# Redesigning a nanobody against the ATP synthase epsilon chain

The target was the ATP synthase epsilon chain from Verrucomicrobiota: MPLSLEIITPEGVAWSGKDIDSVVMPARDGEIEILPGHIPLITMLNAGRIGIKKGADEEDLAIDKGYARCMGDVVSVLTEAAIEVENIDYAAAEDAKNEALKAIEQAKLNRNLDEIEIERLEAIARFSIAQLLAKGKK

The starting nanobody, numbered sequentially along its chain, was: QVQLQESGGGLVQAGGSLRLSCAASGSISDGDAMTWYRQAPGKQREWVATMIGWRIASYASSVEGRFTLSRDNAKNTVYLQMNSLKPEDTAVYYCNLQTRIRQYWGQGTQVTVSS

A model of the two together, with the target as the first chain:
């Protein structure tokens, strides 16, 4: 039986598909590949790349941290953010990374940003880095 | 799906002011980043200013002190107030919105600053 995959963010379903041959994910202890017939698995995911193979087609997404559940050839990914690599403007992602990192540095030195605002900046920076790495890797 | 529409461009004399708008067809989240870029004929796209989150703004050195970002959540719109305009500011201005799911681009608005 081929796999099905659903990638879910707080804003909704970012990606969904059936008849998938394999899914590569950035698990905590290293990159893993899920094939049909894989045993039940729950794992934490690092920010990084998800690779999807369907026949001759390959798709990649950049994701933020999250977790994955694999059961009965169904893969569910819950992540804070996910973007298809084909939709990434690389220079814009680098600009977002740079500006988020600068804002974090300024907040540490002389700004009165609260912890929630710093967490938002850190999430933007982390996800921007994931986008850059996903587009630059195979 | 979000669509972006820039407006507010036009012809203005050096030293004048314009306010650009980038209106989104859907809500802009506190976790989104909105960036203005500009591109003059024959030049590479240049980063101008970024609003990260609700109220954190950063500017290119060439526009700092002259340009100001602001946001109107009720209208799902981000503004770029451009003061003390120079002929060097002449370009097509684009907005880019980075959400947690996708990057979006507007079609651009022309700003022309005459000497």
């Amino acid at each position: 039986m081929p796999l099905s995959l659903e990638i879910i963010t707080p804003e909704g379903v970012a990606w969904s598909g059936k008849d998938i041959d394999s899914v590569v994910m950035p698990a905590r202890d290293g990159e893993i590949e899920i094939l049909p017939g894989h045993i039940p698995l729950i794992t934490m995911l690092n920010a990084g790349r998800i690779g999807i193979k369907k026949g001759a087609d390959e798709e990649d997404l950049a994701i933020d941290k999250g977790y994955a559940r694999c059961m009965g050839d169904v893969v569910s990914v819950l992540t804070e953010a996910a973007i298809e690599v084909e939709n990434i403007d690389y220079a814009a992602a680098e600009d977002a990374k740079n500006e988020a990192l600068k804002a974090i540095e300024q907040a540490k030195l002389n700004r009165n940003l609260d912890e929630i605002e710093i967490e938002r900046l850190e999430a933007i920076a982390r996800f921007s880095i994931a986008q850059l790495l996903a587009k630059g890797k195979k | 799906q979000v669509q972006l529409q820039e407006s507010g461009g036009g012809l203005v004399q050096a030293g004048g002011s314009l306010r650009l708008s980038c209106a989104a067809s859907g809500s802009i989240s506190d976790g989104d980043a909105m960036t203005w870029y500009r591109q003059a004929p024959g030049k590479q796209r240049e980063w101008v200013a970024t609003m990260i989150g609700w109220r954190i703004a950063s500017y290119a050195s060439s526009v700092e002190g002259r340009f100001t970002l602001s946001r109107d959540n009720a209208k799902n719109t981000v503004y770029l107030q451009m003061n003390s305009l120079k002929p060097e500011d002449t370009a097509v201005y684009y907005c880019n919105l980075q959400t947690r799911i996708r990057q979006y681009w507007g079609q651009g608005t022309q700003v022309t600053v005459s000497s």

All structures and shifts in binding described here were predicted by computer, not measured.

## Ser58Arg/Gln103Tyr

When Ser58Arg/Gln103Tyr went into the binder, predicted affinity rose. In CDR2, serine had hydrogen-bonded to the target's Glu99. The longer, positive arginine formed a salt bridge there and also reached target Lys102 and Gln106.

In CDR3, tyrosine kept glutamine's hydrogen bond to target Gln131 and its packing against Ile88 and Asp89. It gave up a bond to the Asp89 backbone but added nonpolar contact with target Ile83 and Ala92. Either change could have driven the gain, and this candidate became the parent for further changes.

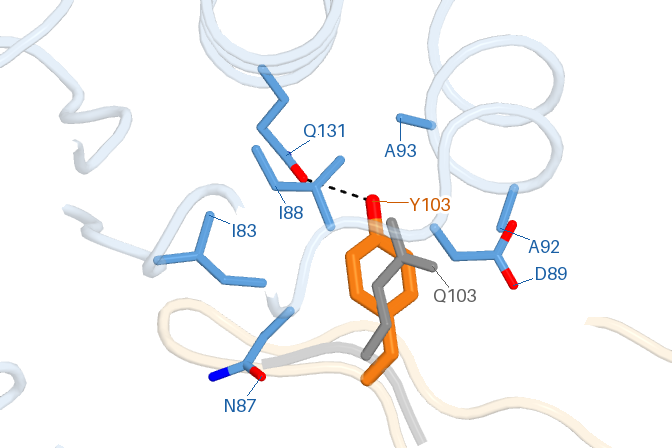
Gln103Tyr near target Ile83, Ala92 and Gln131, with the old side chain gray, the new one orange and target residues blue. Dashes in these pictures mark polar contacts in a single prediction; the description keeps to bonds found in a majority of the models.

## Arg100His/Tyr103Trp

Benchmarked against the parent, Arg100His/Tyr103Trp ranked far lower for predicted binding. The binder's Arg100 had lain against target Pro10, Glu11 and Ala81 and hydrogen-bonded to the backbone of Glu80 and Ala82. The candidate could not be placed reliably on the target, so histidine's shorter reach and tryptophan's bulk were only possible explanations. The parent stayed.

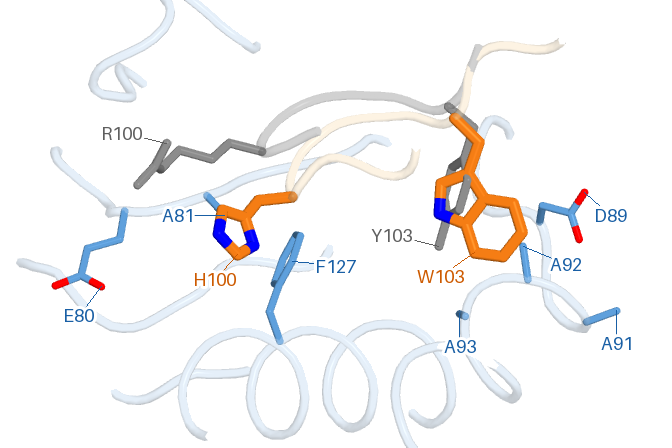
Arg100His/Tyr103Trp overlaid on the parent's pose, near target Glu80, Ala81, Asp89 and Ala92.

## Arg55Ile/Arg58Asn/Tyr103Arg

As far as modelled binding went, Arg55Ile/Arg58Asn/Tyr103Arg was highly detrimental and was dropped. The parent's Arg55 and Arg58 had formed salt bridges with target Glu117 and Glu99, respectively. Neutral replacements could not supply those charge pairs, but with Tyr103 also gone and no trustworthy structure, the cause remained open.

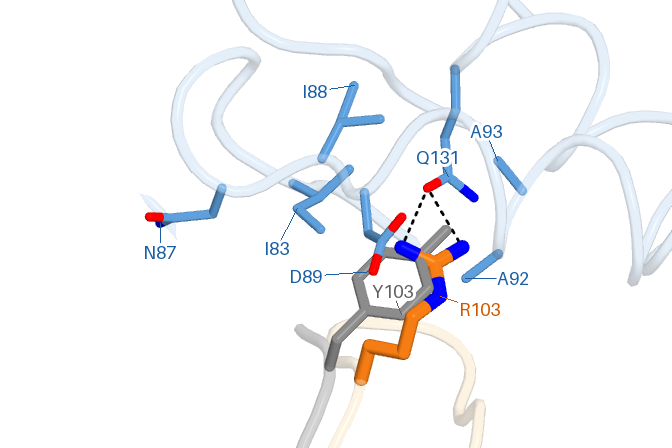
Tyr103Arg beside target Ile83, Ile88, Asp89 and Gln131.

## Tyr103Leu

Once the binder acquired Tyr103Leu, the complex was predicted to be much less stable. Leucine still touched target Asp89, but lost Ile83, Ile88, Ala92 and the hydrogen bond to Gln131. This lone change suggested that being hydrophobic was not enough here, and that tyrosine's reach, flat ring and polar tip suited the site. Tyr103 was retained.

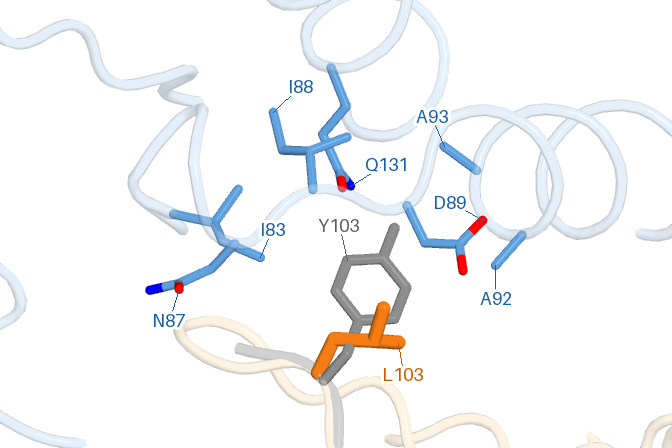
Tyr103Leu among target Ile83, Asp89, Ala92 and Gln131.

## Ile52Lys

With Ile52Lys made, the binder was expected to bind far worse. Isoleucine had rested against Ala100 and Leu121, a nonpolar patch on the target's helices. Burying a charge there would probably be costly, although no dependable pose emerged to show it. The parent was unchanged.

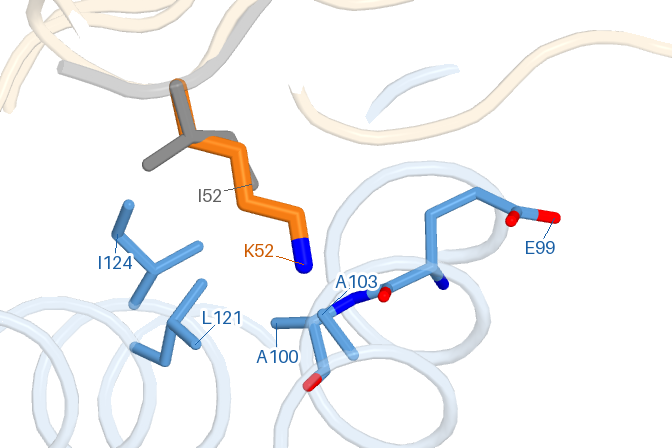
Ile52Lys superimposed on the parent's pose, near target Ala100, Leu121 and Ile124.

## Ile56Met/Ile101Val

The Ile56Met/Ile101Val candidate roughly matched the parent in computed affinity. Binder position 56 traded target Leu113 and Leu121 for Ala103, while valine preserved isoleucine's contact with target Thr9. The binder's Arg100 also lost some contacts. The nonpolar swaps seemed tolerable together, but were not carried forward.

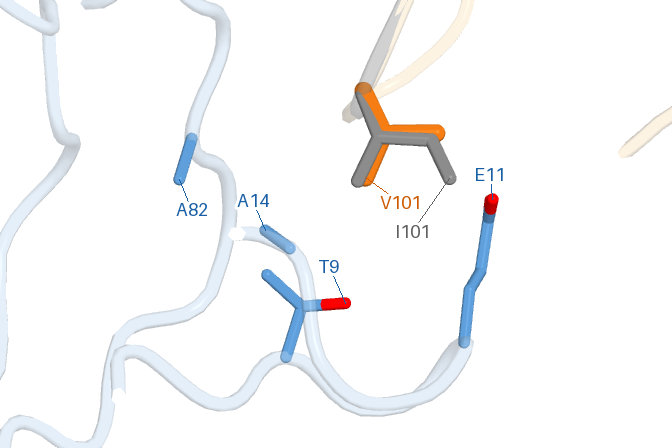
Ile101Val beside target Thr9, Glu11 and Ala14.

## Arg58Val/Ile101Gln/Tyr103Trp

Putting Arg58Val/Ile101Gln/Tyr103Trp into the binder made predicted affinity fall steeply, so the parent stood. Valine could not reproduce the salt bridge to target Glu99, and the other changes altered the side chains facing target Thr9 and Gln131. The binding geometry was too uncertain to assign blame.

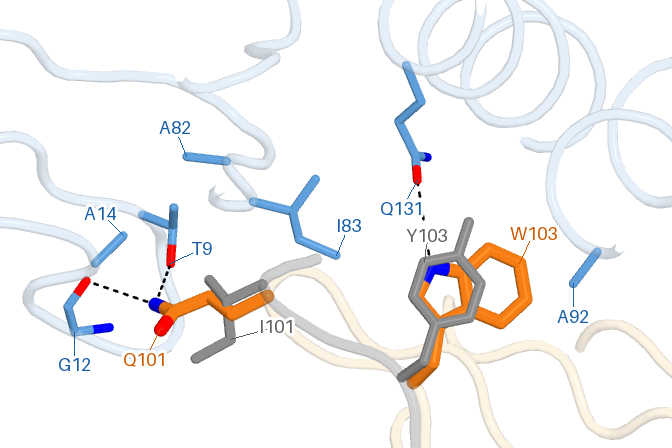
Ile101Gln and Tyr103Trp with target Thr9, Ala14, Ile83 and Gln131.

## Arg100Thr/Arg102Asn/Tyr103Gly

Compared with the parent, Arg100Thr/Arg102Asn/Tyr103Gly ranked much lower for predicted binding and was discarded. The binder's Arg102 had only grazed target Ile83, whereas its Arg100 and Tyr103 had made extensive contacts. Shrinking them plausibly removed much of CDR3's grip, though the candidate had no convincing placement to inspect.

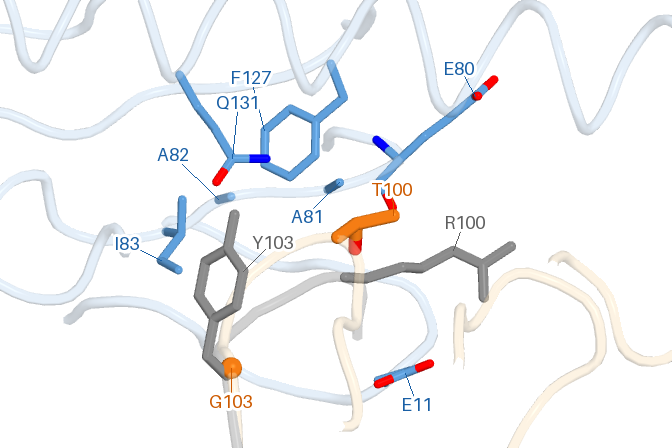
Arg100Thr and Tyr103Gly laid over the parent's pose, near target Glu11, Glu80, Ile83 and Gln131.

## Ile101Thr

For predicted binding, Ile101Thr was beneficial. Threonine stayed against target Thr9, as isoleucine had, and added packing and a hydrogen bond with Glu11 in the same loop. Next door, the binder's Arg100 gained a backbone hydrogen bond to that glutamate.

Similarly sized valine had brought no gain, albeit alongside another change, so threonine's hydroxyl was the likely advantage. This candidate became the parent.

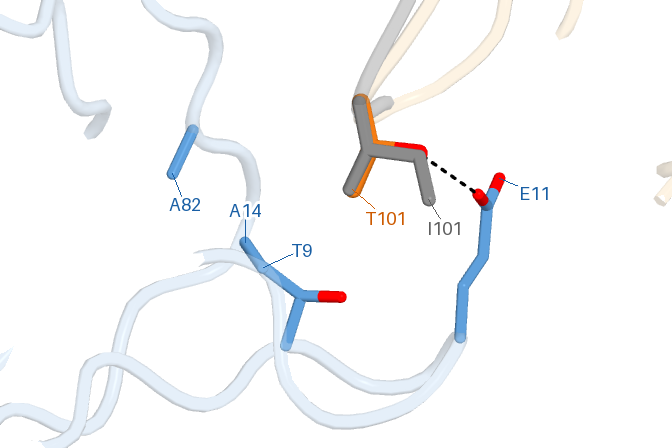
Ile101Thr next to target Thr9, Glu11, Ala14 and Ala82.

## Ile56Gly/Thr99Gly

With Ile56Gly/Thr99Gly in the binder, the modelled complex was far less stable. The binder's Ile56 had packed against target Leu113 and Leu121, while its Thr99 only brushed target Glu11. Glycines may have cost packing and loosened the loops, but no reliable structure supported either explanation. Neither change was kept.

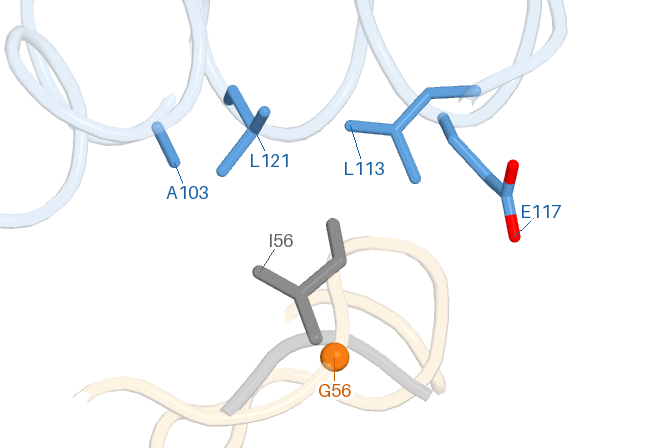
Ile56Gly overlaid on the parent's pose, beside target Leu113, Glu117 and Leu121.

## Asp30Glu/Ile56Arg/Gln98Ala

After Asp30Glu/Ile56Arg/Gln98Ala, the binder was predicted to bind worse. Binder position 30 kept its salt bridge to target Arg120 but stopped packing against it, and position 98 lost its faint contacts. The new Arg56 exchanged target Leu113 and Leu121 for contacts that included a salt bridge to Glu117. That extra charge pair apparently did not offset the combined losses, and the parent remained.

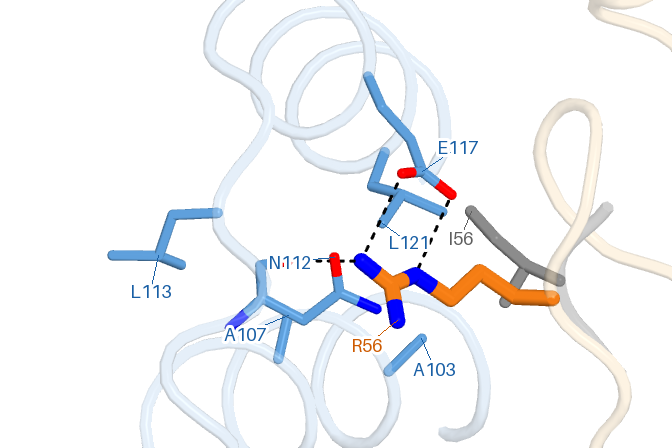
Ile56Arg among target Asn112, Leu113, Glu117 and Leu121.

## Arg58Trp

The Arg58Trp candidate's computed affinity decreased sharply relative to the parent. Tryptophan lay against target Glu99, Ala103 and Leu121, but forfeited the salt bridge to Glu99 and the hydrogen bond to Gln106. Elsewhere, binder Tyr37 lost its hydrogen bond to target Asp95, and binder Ile52 lost contact with target Leu121. The bulky ring seemed both to sacrifice polar interactions and to disturb other contacts, so arginine stayed.

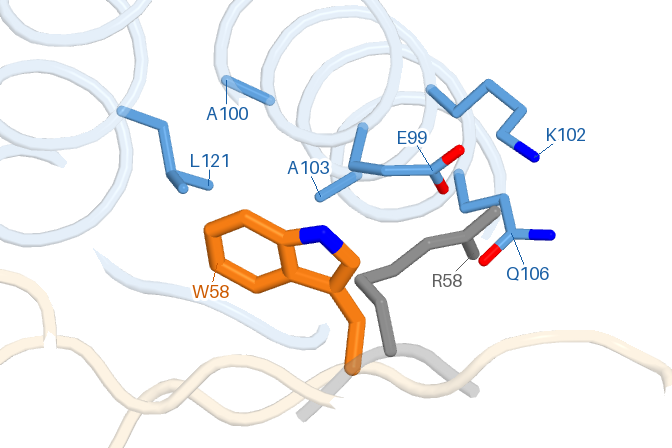
Arg58Trp facing target Glu99, Lys102, Gln106 and Leu121.

## Ile52Leu/Gly53Thr/Trp54Glu

When Ile52Leu/Gly53Thr/Trp54Glu was introduced, predicted affinity climbed. In this parent, Ile52 touched target Leu121 and Ile124; leucine held both and reached Glu99 and Ala100 too. Threonine packed against and hydrogen-bonded to target Glu117, where glycine had made no lasting contact. Binder position 54 had no consistent partner before or after.

The contacts pointed to positions 52 and 53 without isolating either, and all three changes passed into the new parent.

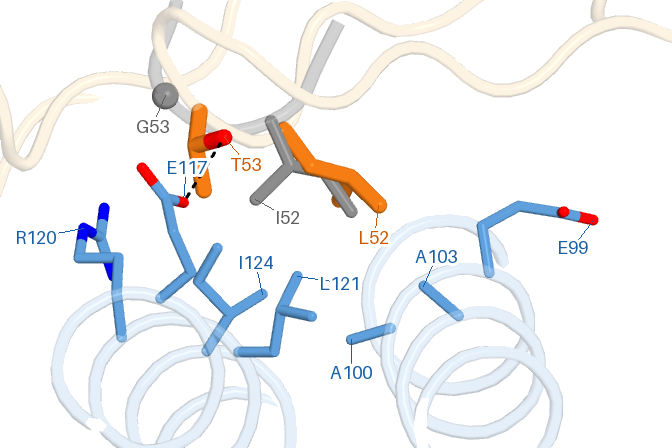
Ile52Leu and Gly53Thr near target Ala100, Glu117, Leu121 and Ile124.

## Ala33Val/Ile56Thr

Set against the parent, Ala33Val/Ile56Thr ranked higher for predicted binding. In CDR1, valine reached target Ile124, where the smaller alanine had made no steady contact. Binder position 56 gave up target Leu113 for packing against Leu121 and a hydrogen bond to Glu117. Threonine's methyl and hydroxyl plausibly suited this border between nonpolar and acidic surface. The changes were not tested separately, and both were carried forward.

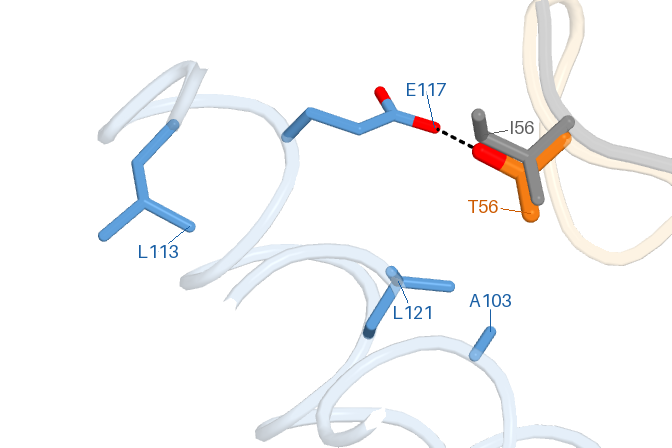
Ile56Thr beside target Leu113, Glu117 and Leu121.

## Val33Ile/Met34Leu/Ala57Thr

In terms of modelled binding, Val33Ile/Met34Leu/Ala57Thr was about neutral. Isoleucine touched target Ile124 just as valine had, and binder positions 34 and 57 made no persistent target contact in either form. The parent was kept.

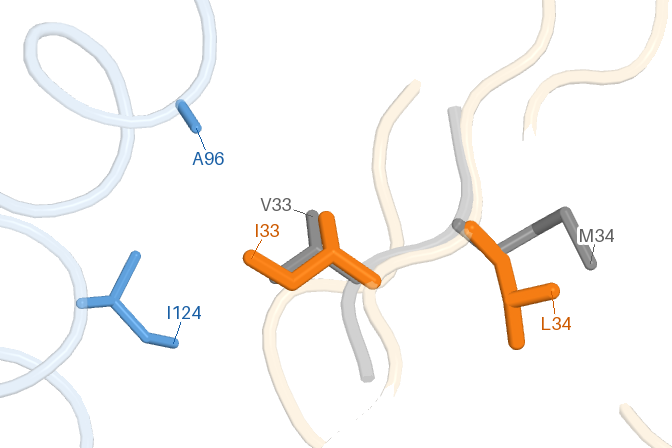
Val33Ile and Met34Leu with target Ala96 and Ile124.

## The resulting design

The best design combined Ala33Val/Ile52Leu/Gly53Thr/Trp54Glu/Ile56Thr/Ser58Arg/Ile101Thr/Gln103Tyr. It ranked far above the starting nanobody for predicted binding, and its interface was modelled with confidence.

Its sequence was: QVQLQESGGGLVQAGGSLRLSCAASGSISDGDVMTWYRQAPGKQREWVATMLTERTARYASSVEGRFTLSRDNAKNTVYLQMNSLKPEDTAVYYCNLQTRTRYYWGQGTQVTVSS

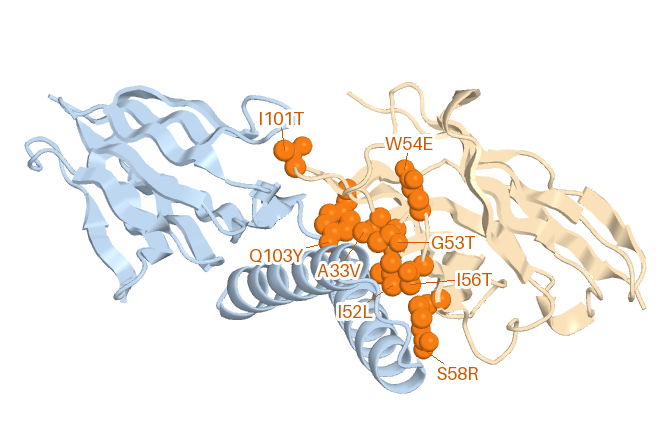
The whole final complex, with the target pale blue, the binder pale orange and side chains that differ from the start as orange spheres.

## What this target wants from a binder

The predictions favored polar partners for the target's glutamates, combined with close packing on nearby nonpolar patches. Single changes gave the clearest evidence. They supported a long, positive arginine at binder position 58 for target Glu99, a small hydrogen-bonding threonine at 101 for target Glu11, and tyrosine at 103 to span target Ile83, Ile88, Ala92 and Gln131.

Grouped changes gave more tentative support to binder Val33 and Leu52 against the target's Leu121 and Ile124 patch, and to binder Thr53 and Thr56 beside target Glu117. The binder also retained Arg100 along target Glu80 to Ala82, Arg55 near target Asp114, and framework Tyr37, Arg45, Trp47 and Trp105 across target Asp89, Asp95 and Glu99.

The predictions disfavored lysine at binder position 52, tryptophan at 58 and leucine at 103. Every candidate that replaced Arg58, Arg100 or Tyr103 was predicted to bind far worse, though often with other changes present, as was the one with glycines at 56 and 99.